# Side-chain replacements at the interface of a nanobody and a response regulatory domain

The surface covered by this nanobody is mainly one helical face of its target, a response regulatory domain-containing protein, together with an adjoining loop and strand. Hydrophobic and charged side chains lie close together along this face. All structures and outcomes described here come from computation, and none has been measured.

Target sequence: MRRLMIADGSDVVRKVGKRILSGMGFLVSEAASSLDALVRCEAELPNILIVDAGLEGALDLIGNIRRLPEGASVKIYYCVVEADLRKMMAGKRAGADDFLLKPFDRKILTNVFASQSMAA

Starting nanobody: EVQLVESGGGLVQPGGSLTLSCAASGFTFSLFIMAWYRQAPGKKRELVAAVLPNGKTDYMDSVKGRFTISRDNAKNSVYLQMNSLRAEDTAVYYCAALKMINLAEEYWGQGTLVTVSS

Computed backbone of the complex, before any changes:
């Protein structure tokens, strides 16, 4: 079962995302801050990390994850409210693999993640 | 039954020091991330410091160099040494045990109040 972490300051976004992604077969964990996410990732890396761009220290978090042993193996989605080229380039430079536009719903999350929930 | 019992809070002047202690029972202490959170009136609870099972520590930026977290697995205890205290450190401090896999439950203490005031 693949592990997925949602790092977002909004309780609503994390709970909704967790419900939908757990329904696809992911083991979903939550982090309410960049420090929470880092501490948990240092103990156990997820396969997929969704980082909200509005999270304080979001870019630093991505960079810190990439510096961890095996941190290059984490697929990191940088979650943005708008398709701002500067934000997307900053996320990519910090080490994000891909992007996710907010708001996301079941259809969007299914399109992005359904094929990724299968065990290897 | 899981218990996390904090102690060591109190009133201290700016620039002073306090040591918080947390005694844990009811779970395999050595397998958990142990952490201190704090919550000031009108603010969200925030992670202050954490110590991983392997001994690695992490701190919020505003407390780096002033606070030291440590754990004693033999005593099932975690400590927060707080030095050079400031008024903005005033909060209720909570001990927490963070589960790494299948995070269905995290364990929390009742909190201990730290007041930094002249």
């Amino acid at each position: 079962m693949r592990r997925l972490m949602i790092a977002d300051g909004s309780d609503v976004v994390r709970k909704v995302g967790k419900r939908i992604l757990s329904g696809m077969g992911f083991l979903v964990s939550e982090a309410a801050s960049s420090l929470d996410a880092l501490v948990r990732c240092e103990a156990e890396l997820p396969n997929i990390l969704i980082v909200d761009a509005g999270l304080e220290g979001a870019l630093d978090l991505i960079g810190n994850i990439r510096r961890l042993p095996e941190g290059a193996s984490v697929k990191i989605y940088y979650c943005v409210v708008e398709a701002d080229l500067r934000k997307m380039m900053a996320g990519k430079r910090a080490g994000a693999d891909d992007f996710l536009l907010k708001p996301f719903d079941r259809k969007i999350l299914t399109n992005v993640f359904a094929s990724q929930s299968m065990a290897a | 039954e899981v218990q996390l019992v904090e102690s060591g809070g109190g009133l201290v002047q700016p620039g002073g020091s306090l040591t918080l202690s947390c005694a844990a029972s009811g779970f395999t202490f050595s397998l958990f991330i142990m952490a201190w959170y704090r919550q000031a009136p009108g603010k969200k609870r925030e992670l202050v410091a954490a110590v991983l099972p392997n001994g690695k520590t992490d701190y919020m930026d505003s407390v780096k160099g002033r606070f030291t977290i440590s754990r004693d697995n033999a005593k099932n205890s975690v400590y927060l040494q707080m030095n050079s205290l400031r008024a903005e450190d005033t909060a209720v401090y909570y001990c927490a045990a963070l589960k790494m896999i299948n995070l269905a439950e995290e364990y929390w203490g009742q909190g201990t109040l730290v007041t930094v005031s002249s």

Residues are numbered sequentially along each chain, without an antibody numbering scheme. In the starting model, framework residues Tyr37 and Leu47 of the binder meet the helix around target Asp36, while the complementarity-determining regions (CDRs) cover the stretch from target Val39 to Glu44. Each round is compared with the parent sequence, meaning the best design so far.

## Round 1: L52W+L103T+E106T

In the binder, Leu52 of CDR2 rests on target Glu42 and Ala43. In CDR3, Leu103 meets target Ser29 and Glu106 forms a salt bridge with target Arg40. According to the prediction, L52W+L103T+E106T makes the binder much worse at holding the target. No reliable bound arrangement emerges. The bulky tryptophan or the missing negative charge could be responsible.

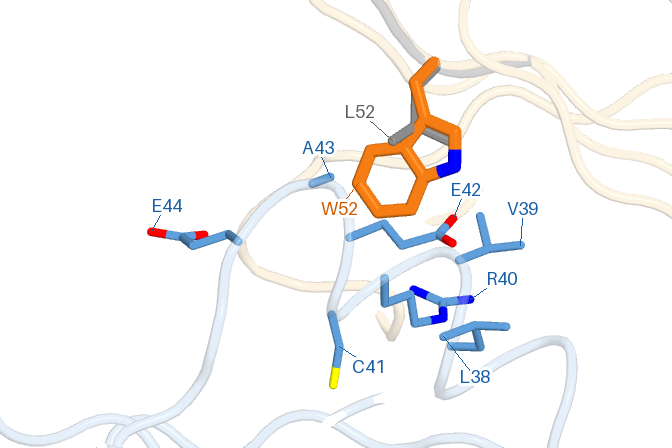
L52W is overlaid on the parent pose beside target residues Leu38 to Glu44, with the old side chain gray, the new one orange and the target blue. The close-ups each come from a single predicted structure, whose polar contacts are dashed; the text goes by what most predictions agree on, which may be fewer bonds.

## Round 2: F32Y+A50G+L98M

The binder is altered by F32Y+A50G+L98M, where Phe32 of CDR1 has no steady partner, Ala50 of CDR2 lies against target Val39, and Leu98 of CDR3 grazes target Arg40. Its predicted grip is thereby greatly loosened. The variant cannot be placed with confidence. Glycine may leave a gap over target Val39, although its effect is not isolated.

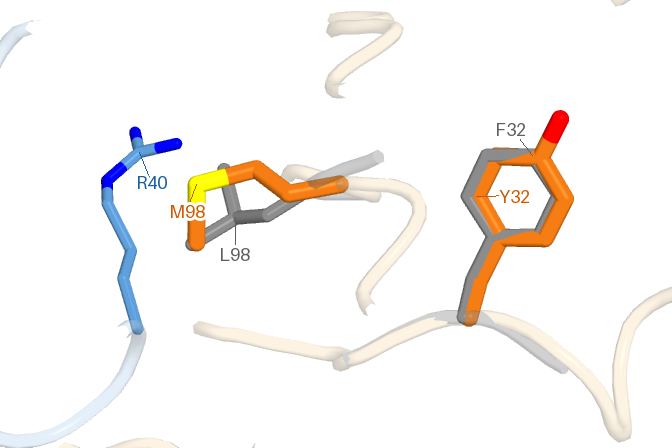
L98M and F32Y are overlaid on the parent pose, with target Arg40.

## Round 3: L52V+L98W+K99Y

Binder Leu52 covers target Glu42 and Ala43, Leu98 just reaches target Arg40, and Lys99 makes no lasting contact. The L52V+L98W+K99Y variant shows far poorer predicted binding. Its position on the target is uncertain. Valine may be too short to reach the helix, or the adjacent aromatic rings may disturb CDR3.

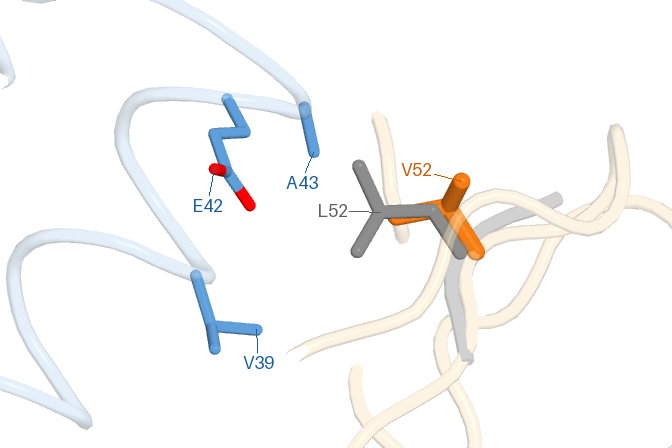
L52V is overlaid on the parent pose near target Val39, Glu42 and Ala43.

## Round 4: I33L+D58G

Ile33 of CDR1 sits on target Val39 and Ala43. Asp58 of CDR2 also meets that valine, close to the like charge of target Glu42. For predicted binding, I33L+D58G is strongly detrimental. No dependable complex is obtained. Any relief of charge repulsion is presumably outweighed by leucine's different branching or by glycine's flexibility and lack of a side chain.

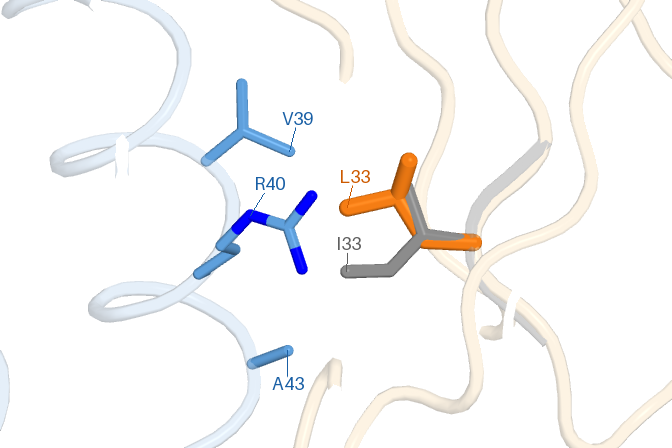
I33L is overlaid on the parent pose near target Val39, Arg40 and Ala43.

## Round 5: A50Y+L98E

Binder Ala50 contacts target Val39, and Leu98 lies at the edge of target Arg40. According to the prediction, A50Y+L98E leaves the binder far less able to hold the target. Although glutamate could in principle pair with the arginine, no convincing complex forms. Tyrosine may be too large for a space occupied by a methyl group.

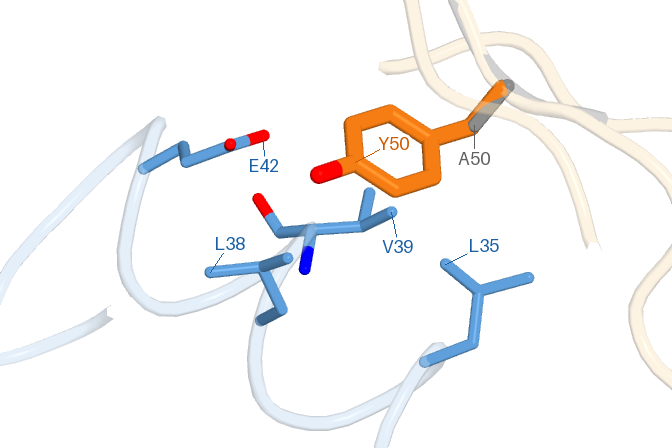
A50Y is overlaid on the parent pose near target Leu35, Leu38, Val39 and Glu42.

## Round 6: K56Y+D58Y+M100L

The binder is altered by K56Y+D58Y+M100L. Beforehand, Lys56 of CDR2 forms a salt bridge with target Glu42, Asp58 meets target Val39, and Met100 of CDR3 covers target Ala43. The modelled grip is greatly loosened, and the new contacts cannot be assigned. Loss of the salt bridge is a plausible cause, but the replacements cannot be judged separately.

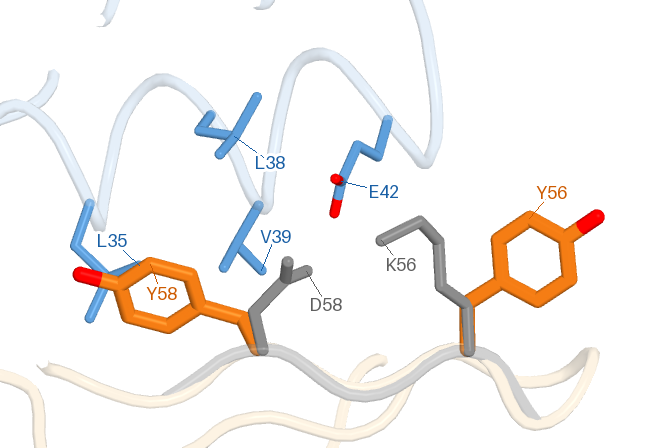
K56Y and D58Y are overlaid on the parent pose near target Leu35, Leu38, Val39 and Glu42.

## Round 7: I101G+N102H+A104N

Within CDR3, Ile101 leans on target Glu44, while Asn102 and Ala104 have no steady partners. The I101G+N102H+A104N variant shows better predicted binding and becomes the parent sequence. Gly101 and His102 only brush target Glu44, but Asn104 makes a hydrogen bond to the backbone of target Val28. This attachment to the strand, impossible for an alanine side chain, may explain the gain.

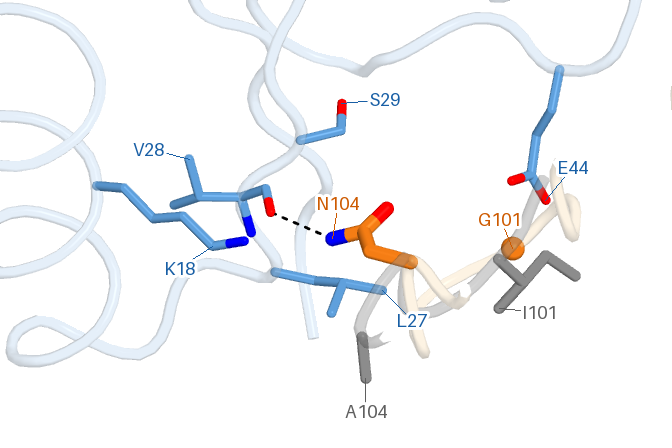
I101G and A104N are shown with target Lys18, Leu27, Val28, Ser29 and Glu44.

## Round 8: D58F+G101K

Binder Asp58 still lies on target Val39 near the acidic Glu42, and Gly101 scarcely reaches target Glu44. For predicted binding, D58F+G101K is highly beneficial, and both replacements are carried forward. Phe58 spreads across target Leu35, Leu38, Val39 and Glu42, although Lys56 loses its packing against that glutamate. Lys101 forms a backbone-to-backbone hydrogen bond with target Ala43. The ring probably buries hydrophobic surface while removing a repulsion, and replacing glycine may steady CDR3.

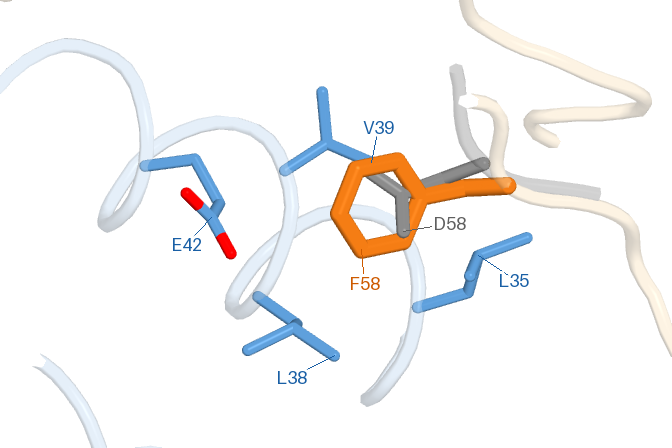
D58F is shown with target Leu35, Leu38, Val39 and Glu42.

## Round 9: Y59V+L98W+L103N

Tyr59 of CDR2 grazes target Leu35, and Leu98 now rests on target Arg40. Leu103 contacts target Arg3, Ser29 and Glu44, with a backbone hydrogen bond to the last. According to the prediction, Y59V+L98W+L103N makes the binder worse at holding the target. Trp98 adds contact with target Val39, but Ile33 loses it, Asn103 disengages, and the Lys101 backbone bond disappears. The extra bulk apparently cannot compensate for a less well seated CDR3.

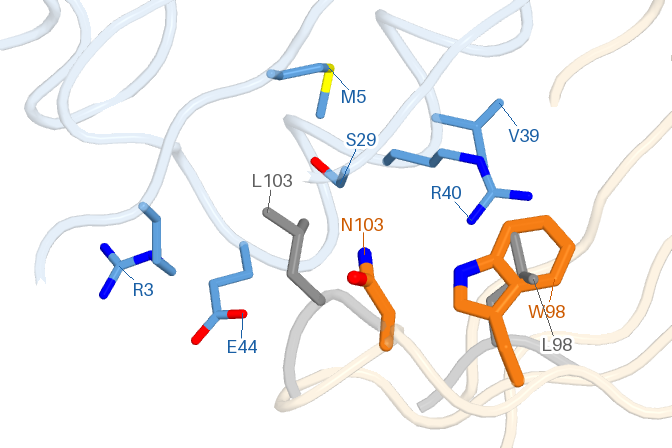
L103N and L98W are shown with target Arg3, Met5, Ser29, Val39, Arg40 and Glu44.

## Round 10: F58Y+H102N+N104Q

The binder is altered by F58Y+H102N+N104Q, where Phe58 spans the helix, His102 skims target Glu44, and Asn104 bonds to target Val28 and touches Ser29. Its predicted grip is thereby tightened, giving a new parent sequence. Tyr58 keeps the ring contacts and adds a hydrogen bond to target Glu42. Gln104 retains the strand bond, and Asn102 remains peripheral. The added hydroxyl is a likely contributor, though it is not tested alone.

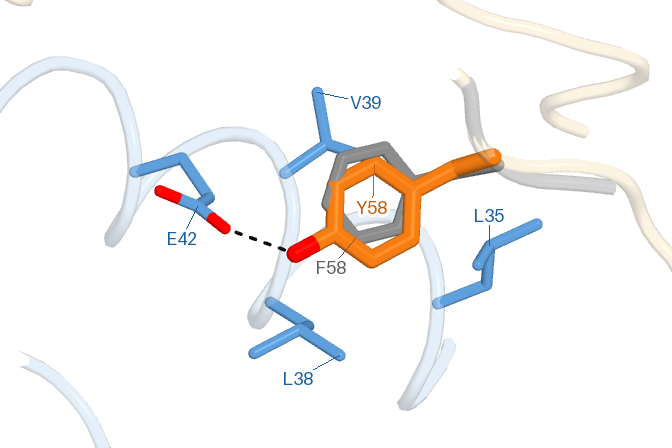
F58Y is shown with target Leu35, Leu38, Val39 and Glu42.

## Round 11: Y58Q+L98M+Q104A

Binder Tyr58 covers target Leu35, Leu38, Val39 and Glu42, Leu98 meets target Arg40, and Gln104 bonds to target Val28. The Y58Q+L98M+Q104A variant shows much poorer computed binding. Gln58 still bonds to target Glu42 but packs only against Val39. Met98 keeps the arginine contact, whereas Ala104 loses the strand bond, and Ile33 and Leu52 no longer press on target Glu42. A hydrogen bond from position 58 thus seems insufficient by itself.

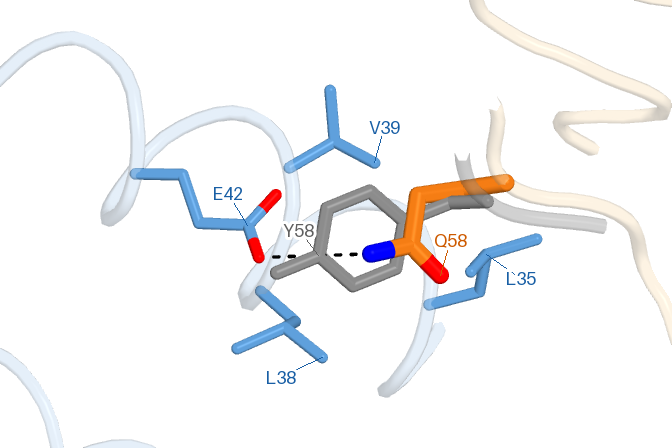
Y58Q is shown with target Leu35, Leu38, Val39 and Glu42.

## Round 12: Y58L+L103V+E106D

In the parent sequence, Tyr58 spans the helix, Leu103 lies against target Arg40, Ala43 and Glu44, and Glu106 pairs with that arginine. For modelled binding, Y58L+L103V+E106D is severely detrimental. Asp106 preserves the salt bridge, but Leu58 reaches only target Val39, Val103 merely brushes target Ser29, and the backbone bonds of binder positions 101 and 103 vanish. The smaller hydrophobic side chains probably cover too little surface.

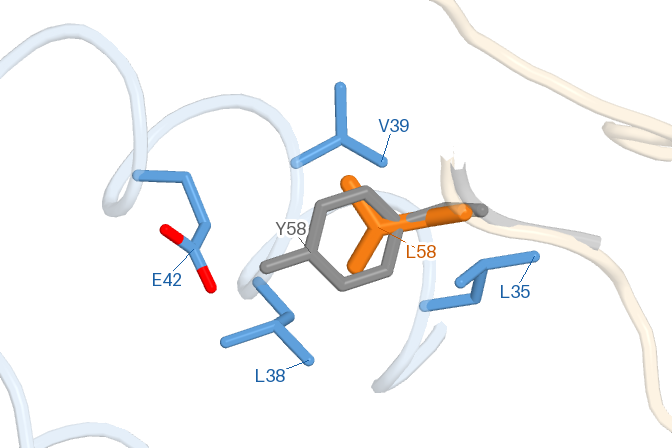
Y58L is shown with target Leu35, Leu38, Val39 and Glu42.

## Round 13: Y58H+Y59G+L103Y

Binder Tyr58 and Leu103 make hydrogen bonds to target Glu42 and Glu44, respectively, while Tyr59 hardly meets target Leu35. According to the prediction, Y58H+Y59G+L103Y makes the binder much worse at holding the target. His58 reproduces the tyrosine's contacts, so these do not explain the decline. Tyr103 keeps the backbone bond but loses the leucine's packing, and Gln104 releases target Val28. A displaced CDR3, or a CDR2 made more flexible by glycine, may be responsible.

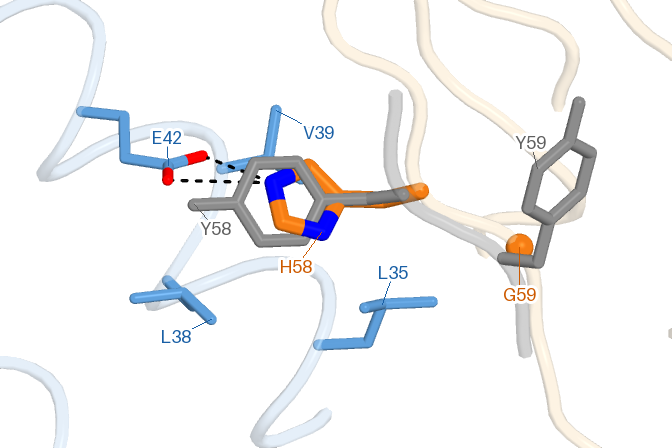
Y58H and Y59G are shown with target Leu35, Leu38, Val39 and Glu42.

## Round 14: L52V+Y58N+N102S

The binder is altered by L52V+Y58N+N102S, where Leu52 and Tyr58 both press on target Glu42 and Asn102 skims target Glu44. Its computed grip is thereby sharply loosened. Asn58 keeps the hydrogen bond but loses packing against target Leu38 and Glu42, Val52 scarcely reaches that glutamate, and Ser102 stays marginal. The shorter CDR2 side chains probably leave the helix less well covered.

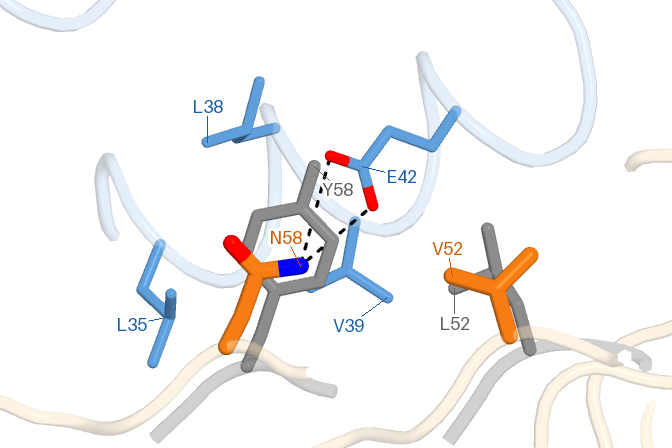
Y58N and L52V are shown with target Leu35, Leu38, Val39 and Glu42.

## Round 15: M100Q+L103E

Binder Met100 rests on target Ala43, and Leu103 on target Arg40, Ala43 and Glu44. The M100Q+L103E variant shows far poorer predicted binding. Gln100 maintains its contact, but Glu103 only grazes target Leu27 and Glu44, and the hydrogen bonds from binder positions 101, 103 and 104 are lost. A carboxylate is costly to bury and may be repelled by target Glu44, unsettling the loop.

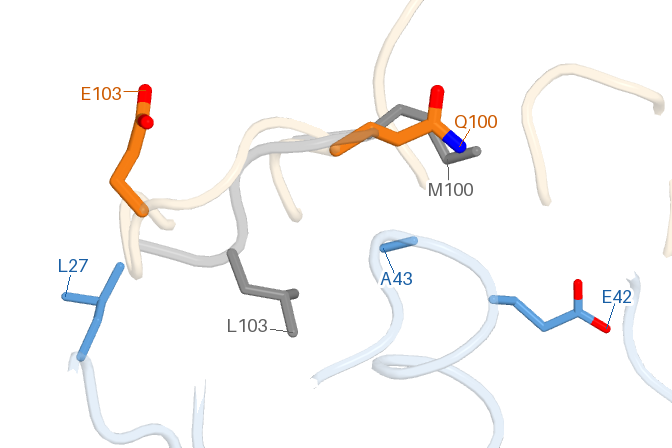
L103E and M100Q are shown with target Leu27, Glu42 and Ala43, the parent binder overlaid on the variant's pose.

## Round 16: L52V+Y59F+N102Y

Binder Leu52 lies against target Glu42, while Tyr59 and Asn102 lightly touch target Leu35 and Glu44, respectively. For predicted binding, L52V+Y59F+N102Y is strongly detrimental. Tyr102 gains a backbone hydrogen bond to target Glu44, yet Val52 nearly loses target Glu42 and Leu103 no longer packs against target Arg40. Every variant containing L52V fares poorly, which suggests that leucine's reach matters, although other replacements always accompany it.

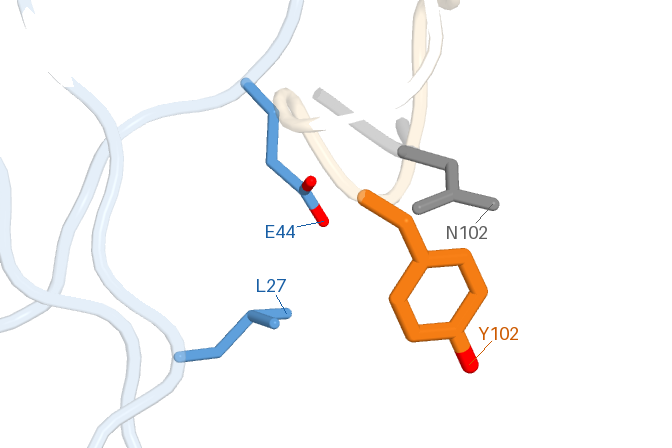
N102Y is shown with target Leu27 and Glu44.

## Round 17: Y58N+L98F+K101G

Binder Tyr58 spans the helix, Leu98 contacts target Arg40, and Lys101 bonds to the backbone of target Ala43. According to the prediction, Y58N+L98F+K101G makes the binder far worse at holding the target. No trustworthy placement remains from which to read contacts. Removing the ring while restoring a flexible glycine may weaken CDR2 and CDR3 together.

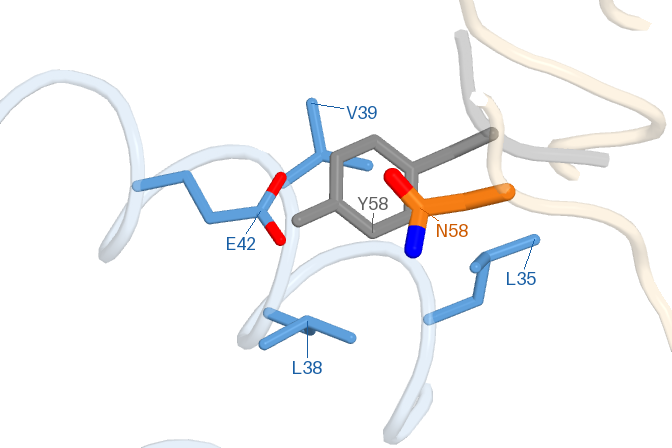
Y58N is shown with target Leu35, Leu38, Val39 and Glu42.

## D58Y+I101K+A104Q in the whole complex

The best design is the parent sequence established in round 10. It differs from the start by D58Y+I101K+A104Q and has much better predicted binding, with a confidently modelled interface.

Final nanobody: EVQLVESGGGLVQPGGSLTLSCAASGFTFSLFIMAWYRQAPGKKRELVAAVLPNGKTYYMDSVKGRFTISRDNAKNSVYLQMNSLRAEDTAVYYCAALKMKNLQEEYWGQGTLVTVSS

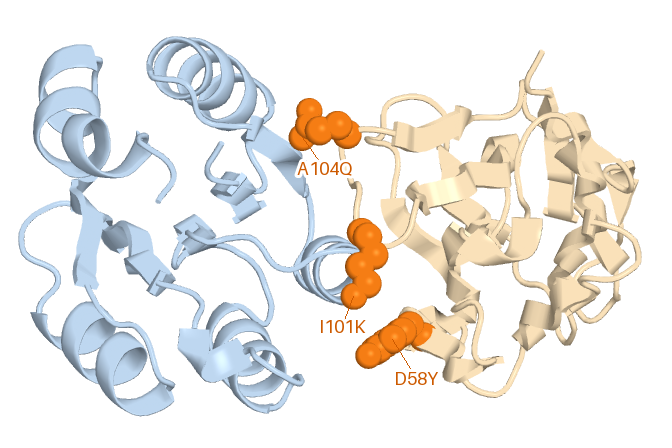
The whole complex shows the target in pale blue and the binder in pale orange, with the side chains of D58Y+I101K+A104Q as orange spheres.

The predictions favor an aromatic ring at binder position 58 lying across target Leu35, Leu38 and Val39, preferably tyrosine, which also bonds to target Glu42. Tyrosine does not rescue the round 6 variant, so its surroundings appear to matter. In the favored binder, Ile33, Leu47, a small Ala50 and Leu52 supply hydrophobic packing around it. Lys56 and Glu106 complement the charges of target Glu42 and Arg40. From the framework, Tyr37 makes hydrogen bonds to target Asp36 and Arg40, and Lys44 to the backbone of target Gly9.

In CDR3, the predictions favor leucines at 98 and 103 and methionine at 100, covering target Arg40, Ala43 and Glu44 between them. They also favor Lys101, whose modelled bond uses its backbone, and an amide side chain at 104 that reaches the backbone of target Val28.

Because the replacements come in groups, these individual preferences remain inferences. The combinations to avoid, according to the predictions, are those that remove the ring at binder position 58, change the size of residues 50 or 52, give up either salt bridge, or exchange Leu103 for a shorter, polar, acidic or aromatic side chain.